Q: The target is a DNA-formamidopyrimidine glycosylase family protein from Erysipelotrichales: MPELPEVETVRRTLKNFILDRPILGIDVYYNRIIQGDVSQFIETFTGEVFCDIDRVGKYLIFKCQHHAFVSHLRMEGKFHIVDCDEPVTKHTHVVFHMDHHQDLRYIDTRKFGRMEMVDLHDYRHQLPLKKLGPEPFDITSETLYKRLHHCSLPIKTALLDQSIMCGIGNIYANEICFYMHIDPRTRASRLSKKEWMN

The starting minibinder is: MTREEIIKEAKEYAEAFVEAVRDNGDLDGLGLSDEDIEKLKEVFIAIVLEEKGDKPVDDYMDEVLDDDEDYDAFMKELKEKLK

Co-folded model of the target and the binder:
């Protein structure tokens, strides 16, 4: 259920706690979370240091000194930072062991979350991220019009389509409709170019 | 991707999906036998191949698994076609 604001909150919170911390080891309890070779993922990131966390759409981008991976939480994915002595719970699937006897743990009750290595310097132009549309705050009215004026879907539904505009959730879609004084059930194709420009 | 590669990807998703839903309880209460589970994989693949259209399997599954409403609709169709 993480919407774009919730994913952004996760990004900001995690960044405060993991920045400049080394990955001393990685345990993977459910291999399907990791896209690709799990052993290669473990070898690549063991010994790295977390340098930043960015976000593109609902993807979190964990940047290390030399490598990066993306994480999509799907419906139930969560990150916890806990002491390494805390019992590992049933739904914990990936554990990053850090300094100071703390773990960064990925928990996912439904197991649909994904982690995938990406190129540290070119990840925006590679899958999975390159298929994402522009961010809501970076899109111009004309670009929004071009993407949506042929769409017969309700405006709220069209704004929630990640291929049209990445990262919009119910909260942002409602705020856009409220700000623009548009009934969210109005078909996107019925709005005039002038209405889109305002 | 060739058709064979697309079907292979859909099969891989079917295996991962069924494993996850058996473990997370989304199939609880349906009384499914082991034979029903294999049929479920076949139905899953058929739905994905039919409904993805021109999208890669991965892109279609991202849409299904990103939202509770889309997931619930997919699960409803899956259960209906299992009959």
């Amino acid at each position: 259920m993480p919407e774009l604001p919730e994913v952004e909150t996760v990004r900001r919170t995690l960044k405060n706690f993991i920045l400049d911390r080394p990955i001393l080891g990685i345990d993977v309890y459910y291999n399907r979370i990791i896209q690709g070779d799990v052993s290669q993922f473990i070898e690549t990131f063991t010994g790295e240091v977390f340098c930043d966390i960015d976000r593109v759409g609902k993807y979190l981008i964990f940047k290390c000194q030399h490598h990066a991976f993306v994480s999509h939480l799907r419906m139930e994915g969560k990150f916890h930072i806990v002491d390494c002595d805390e019992p590992v719970t049933k739904h914990t699937h990936v554990v990053f062991h850090m300094d100071h006897h703390q773990d960064l743990r990925y928990i996912d009750t439904r197991k649909f979350g994904r982690m995938e290595m990406v190129d540290l310097h070119d990840y925006r132009h590679q899958l999975p991220l390159k298929k994402l549309g522009p961010e809501p705050f970076d899109i111009t009215s004309e670009t929004l019009y071009k993407r949506l004026h042929h769409c017969s879907l309700p405006i709220k539904t069209a704004l929630l389509d990640q291929s049209i505009m990445c990262g919009i959730g119910n909260i942002y879609a409602n705020e856009i409709c409220f700000y623009m004084h548009i009934d969210p059930r109005t078909r996107a194709s019925r709005l005039s170019k002038k209405e889109w420009m305002n | 991707m060739t058709r064979e590669e697309i079907i292979k990807e859909a099969k891989e998703y079917a295996e991962a999906f069924v494993e996850a839903v058996r473990d997370n309880g989304d199939l609880d209460g349906l009384g499914l036998s082991d034979e029903d589970i294999e049929k479920l994989k076949e139905v899953f693949i058929a739905i994905v191949l039919e409904e993805k259209g021109d999208k890669p399997v991965d892109d279609y599954m991202d849409e299904v698994l990103d939202d509770d409403e889309d997931y619930d609709a997919f699960m409803k169709e899956l259960k209906e076609k299992l009959k």

A: All structures and outcomes here are computed, not measured.

Q: Round one swaps in A20V and A73K. The binder's A20, in helix 1, rests against target K111 and F112; A73, in helix 4, has no lasting contact. What happens to binding?

A: It is predicted to fall. No reliable pose emerges, so contacts cannot explain why.

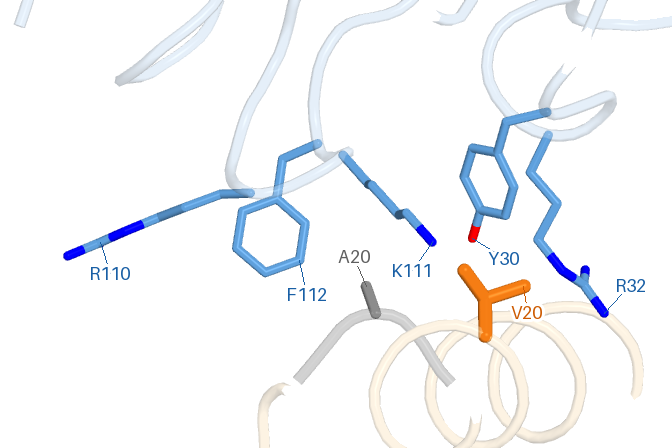
A20V overlaid on the earlier pose, old side chain gray and new orange, with target residues including K111 and F112 in blue. These views use one predicted model apiece and draw its polar contacts as dashes; the description keeps to bonds found in a majority of the models.

Q: D23W and N24Q alter helix 1, where D23 pairs with target K111 and N24 touches target R110. Stronger or weaker?

A: Weaker, by prediction, with no dependable placement. Losing an acid beside a lysine may contribute.

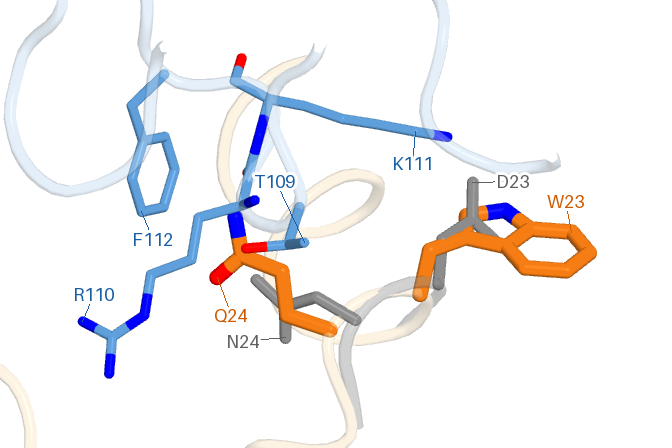
D23W and N24Q overlaid near target R110 and K111.

Q: E19 touches target Y30 and R32, D58 in helix 3 pairs with target R114, and Y71 in helix 4 lies against target M75, R110 and F112. What do E19A, D58E and Y71D do to engagement?

A: Weaker engagement is expected, and the pose is uncertain. Removing the aromatic ring or the R32 salt bridge could be responsible.

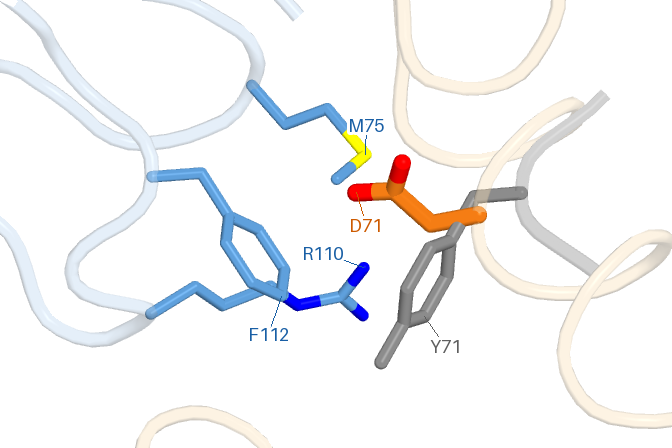
Y71D overlaid near target M75, R110 and F112.

Q: A20V returns beside target K111 and F112, with K55M at a loop position lacking steady contact. Is binding more or less avid?

A: Less avid, as modelled, with no trustworthy pose. Neither round with valine isolates its effect.

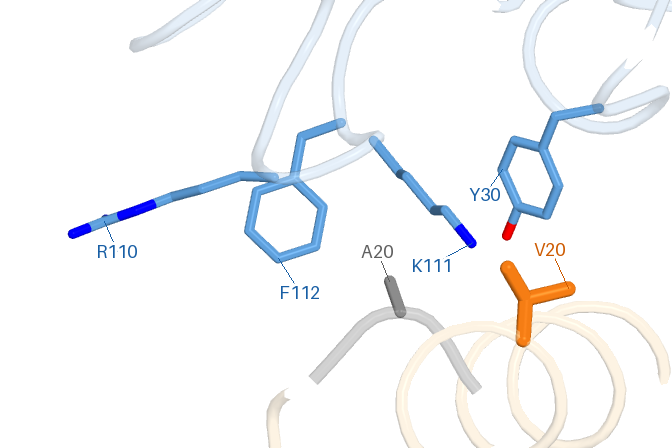
A20V overlaid near target K111 and F112.

Q: A20I and Y71W revisit those packing sites, while L65D replaces a helix 3 leucine touching target F112. Does the complex strengthen or weaken?

A: It is predicted to weaken, its arrangement unresolved. A charge against phenylalanine may be unfavorable, or the larger side chains may crowd.

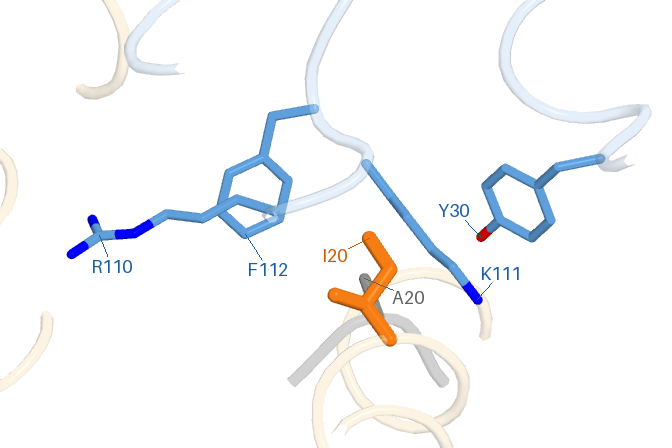
A20I overlaid near target K111 and F112.

Q: Next come A16E, A20V and A46E. In helix 1, A16 touches target R32 and A20 target K111 and F112; A46, in helix 2, has no regular partner. What happens to binding?

A: Predicted binding rises sharply, making this the incumbent. E16 forms salt bridges with target R32 and R114, V20 keeps alanine's partners, and E46 stays free. D23 trades its salt bridge to target K111 for a backbone hydrogen bond and gains target Y30, while Y13 and D58 release target R114. Since valine appears in two losing variants, the acid between two arginines is the likeliest cause, though it is not isolated.

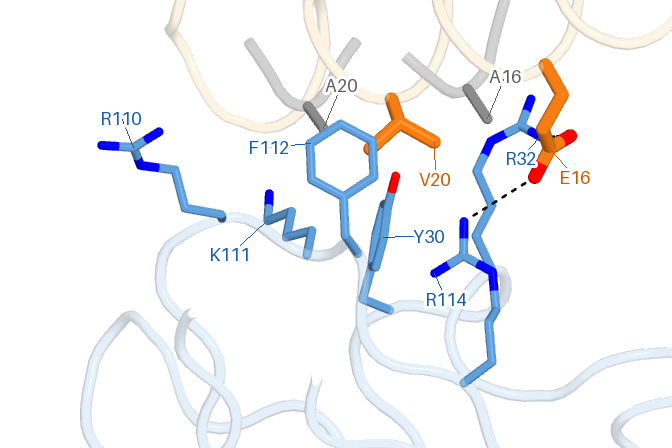
A20V and A16E with target R32, K111, F112 and R114.

Q: On this incumbent, N24 touches target R110 and K111, hydrogen-bonding to the former's backbone, and D72 in helix 4 pairs with that arginine. Stronger or weaker with N24D and D72Y?

A: Much weaker, by prediction. The binder sits differently, with D24 meeting target R32, Q35 and R114, and Y72 unengaged. Losing both links to target R110 may unseat it.

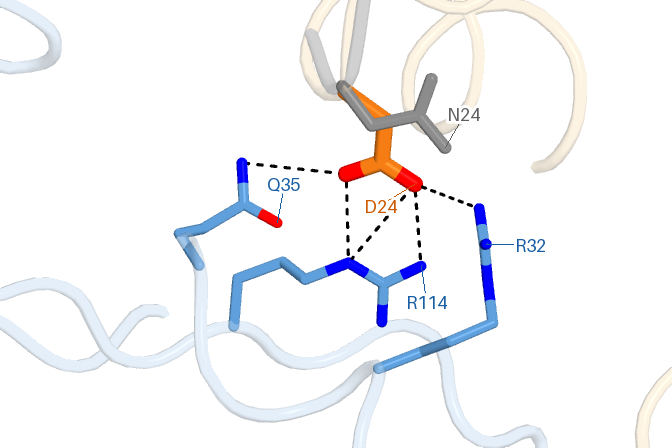
N24D with target R32, Q35 and R114, the old binder overlaid on the new pose.

Q: D23 contacts target Y30, R32 and K111, N24 holds target R110 and K111, and loop residue D67 grazes target M1 and M75. What follows from D23F, N24G and D67E?

A: Far weaker engagement is expected, with no credible pose. Side-chain hydrogen bonds are presumably lost, and glycine may loosen the helix.

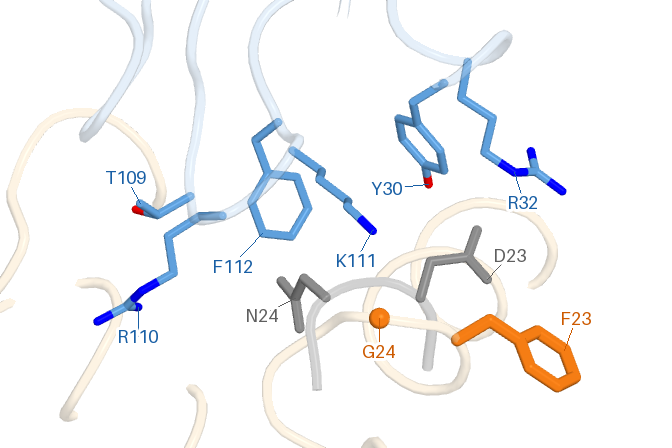
N24G and D23F overlaid near target Y30, R110 and K111.

Q: E19 touches target R32, loop residue D26 brushes target R110, and D66 in helix 3 pairs with target R74. More or less avid after E19D, D26N and D66E?

A: Less avid, as modelled. Yet D19 gains a salt bridge to target R32, N26 hydrogen-bonds to target R110, and E66 adds target K58 and H72. These contacts do not explain the decline.

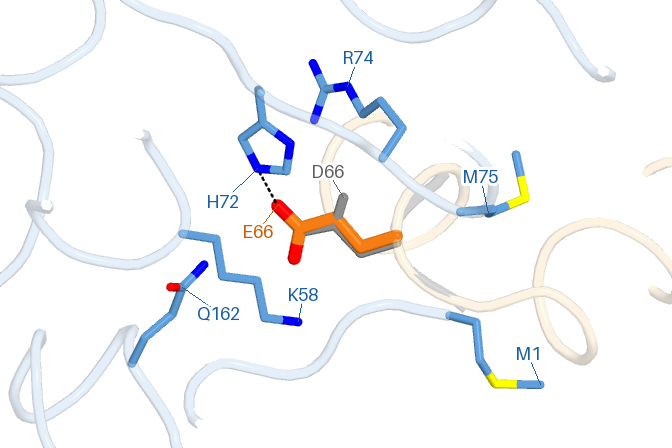
D66E with target K58, H72 and R74.

Q: E19S, L65W and D72Y change residues touching target R32, F112 and R110, respectively. Does the complex strengthen or weaken?

A: It is predicted to weaken greatly, without a settled pose. Tryptophan may be too bulky, and two acids facing arginines disappear.

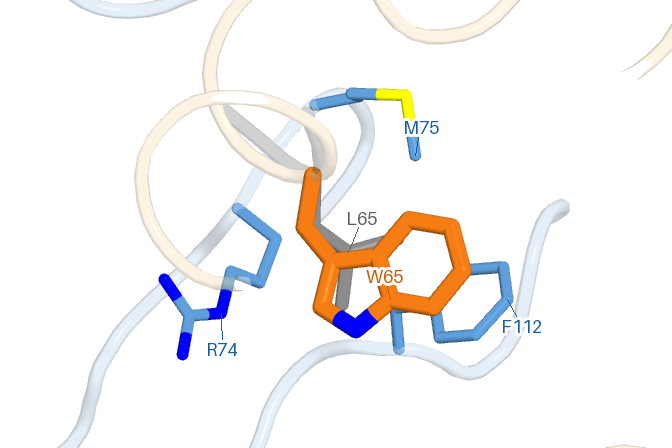
L65W overlaid near target R74, M75 and F112.

Q: E16 bridges target R32 and R114, and L65 leans on target F112. What happens with E16P and L65A?

A: Predicted binding drops steeply, and placement is unreliable. Proline removes the charge and probably distorts helix 1, while alanine offers less nonpolar surface.

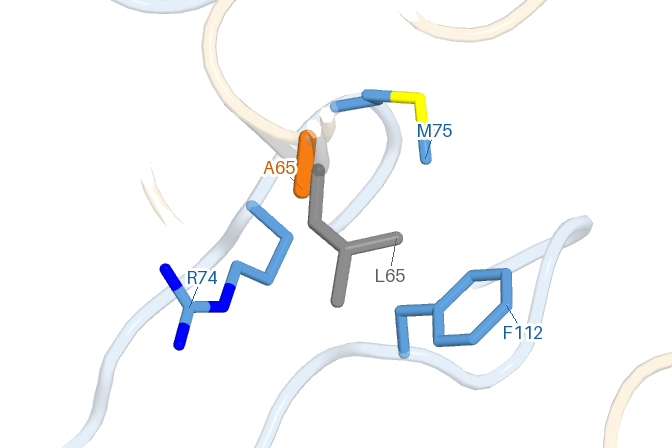
L65A overlaid near target R74, M75 and F112.

Q: E19G and N24D replace residues against target R32 and target R110 and K111, respectively. Stronger or weaker?

A: Much weaker, by prediction. In a changed pose, G19 skims target R74 and D24 pairs with target R32 and R114. Both D24 variants shift, suggesting this acid favors a competing arrangement.

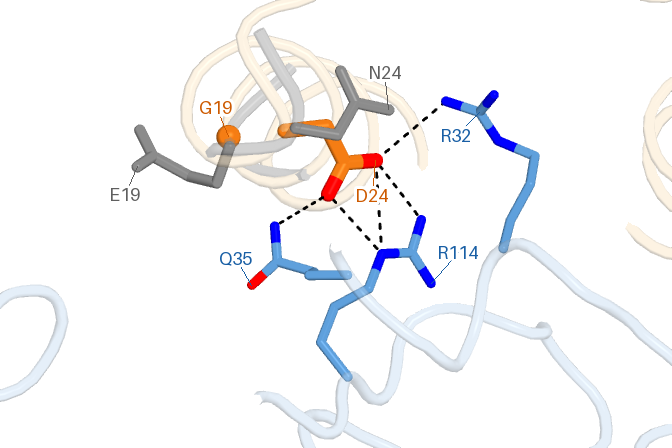
N24D and E19G with target R32 and R114, the old binder overlaid on the new pose.

Q: D59 in helix 3 pairs with target K131, and D68 in helix 4 sits near the like charge of target E76. What do D59S and D68E do to engagement?

A: Stronger engagement is expected, and both swaps join the incumbent. S59 has no steady partner; E68 remains near target E76 but forms a salt bridge with target R110. D26 also pairs with that arginine, and L65 reaches target R74. Glutamate's extra length may help, though neither swap is tested alone.

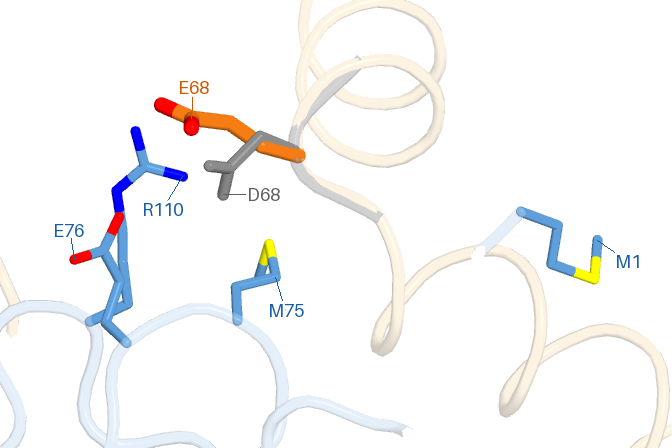
D68E with target E76 and R110.

Q: In helix 1, V21 lies against target F112, while E12, like S59, lacks regular contact. More or less avid after E12Q, V21S and S59D?

A: Far less avid, as modelled, although E19 gains a salt bridge to target R32. Q12 and D59 stay unengaged, and S21 scarcely reaches target F112. Lost hydrophobic packing is a plausible cause.

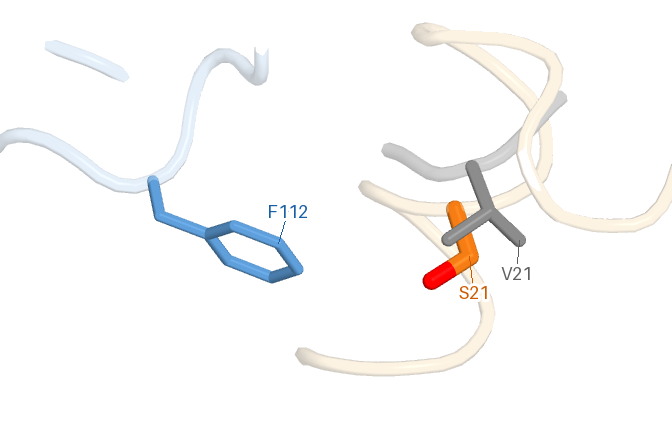
V21S with target F112.

Q: D26 and D66 pair with target R110 and R74, respectively, and D67 grazes target M75. Do D26W, D66W and D67K strengthen or weaken the complex?

A: They are predicted to weaken it. W66 spreads over target P2, E3, V7, K58, H72 and R74, and K67 meets target M1, but W26 has no partner and N24 slips off target K111. The added packing apparently cannot replace two salt bridges.

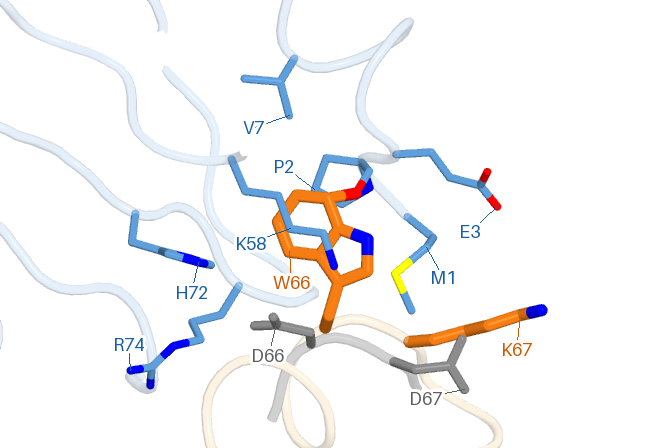
D66W and D67K with target M1, P2, K58, H72 and R74.

Q: D23 hydrogen-bonds with target Y30 and K111, and E68 sits by target E76 and R110. What happens with D23E and E68P?

A: Predicted binding stays about level, so the incumbent stands. E23 keeps those bonds and adds a salt bridge to target R32; P68 instead touches target M1 and M75, shedding both an attraction and a repulsion. Gains and losses may cancel.

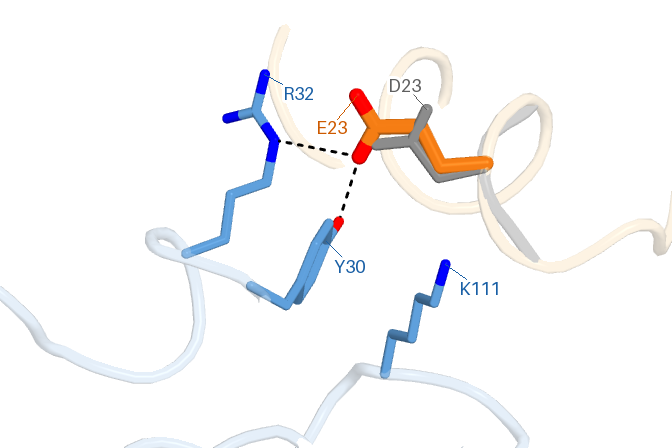
D23E with target Y30, R32 and K111, the old binder overlaid on the new pose.

Q: D26L and D66N neutralize the acids paired with target R110 and R74. Stronger or weaker?

A: Much weaker, by prediction, with no convincing pose. Every variant replacing D26 fares worse, hinting that its charge matters, but each also changes D66.

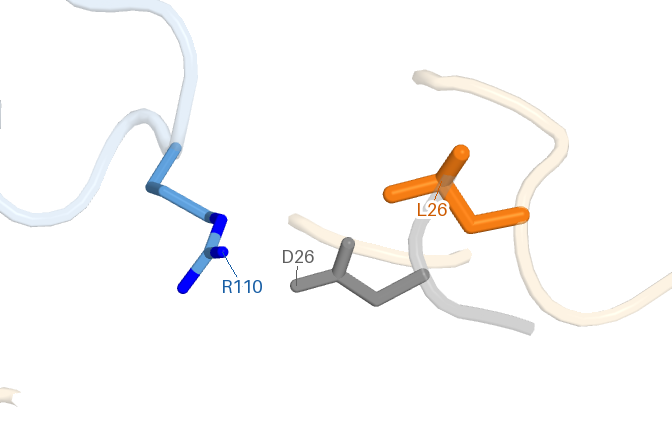
D26L overlaid near target R110.

Q: F17 in helix 1, V21 and L65 all touch target F112, and L65 also meets target R74. What follows from F17L, V21D and L65Y?

A: Far weaker engagement is expected, and the placement is doubtful. Reshaping this nonpolar cluster while adding a charge probably spoils its fit.

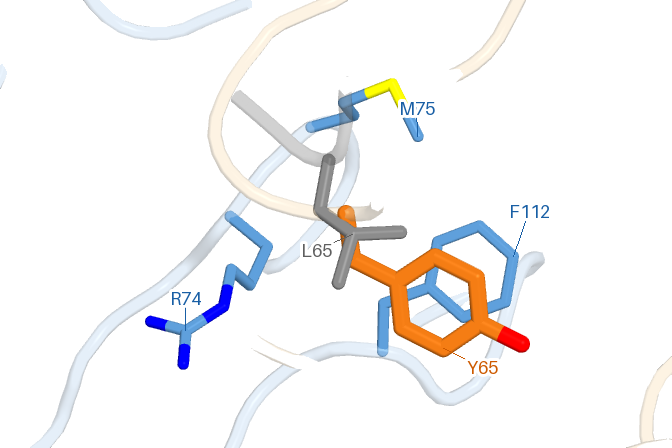
L65Y with target R74, M75 and F112.

Q: Which design is best overall?

A: The one carrying A16E, A20V, A46E, D59S and D68E, with a confidently modelled interface and far better predicted binding than the start: MTREEIIKEAKEYAEEFVEVVRDNGDLDGLGLSDEDIEKLKEVFIEIVLEEKGDKPVDSYMDEVLDDEEDYDAFMKELKEKLK

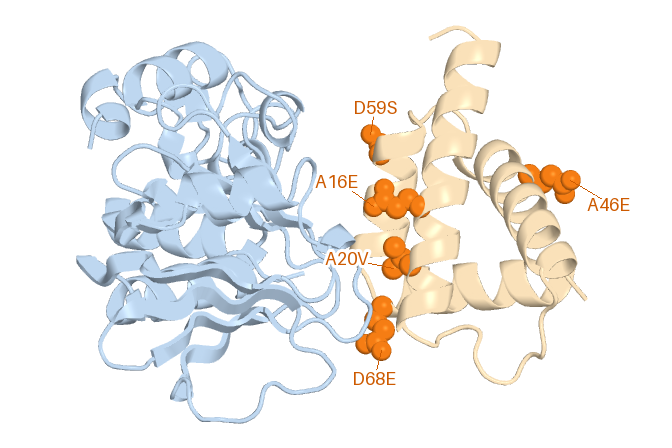
The whole final complex, target pale blue and binder pale orange, with side chains changed from the start as orange spheres.

Q: What does this target want from a binder?

A: The predictions favor a nonpolar cluster around target F112, supplied by binder F17, V20, V21, L65 and Y71. Around it they favor acids facing the target's basic residues: E16 for R114, D26, E68 and D72 for R110, D62 and D66 for R74, and D58 and D62 for K131. An acid at binder position 23 and asparagine at 24 add hydrogen bonds to target Y30, K111 and R110.

Although swaps always come in groups, the predictions argue against polar or much larger side chains in the cluster, aspartate at 24, proline or glycine in helix 1, and neutralizing the acids that face arginines.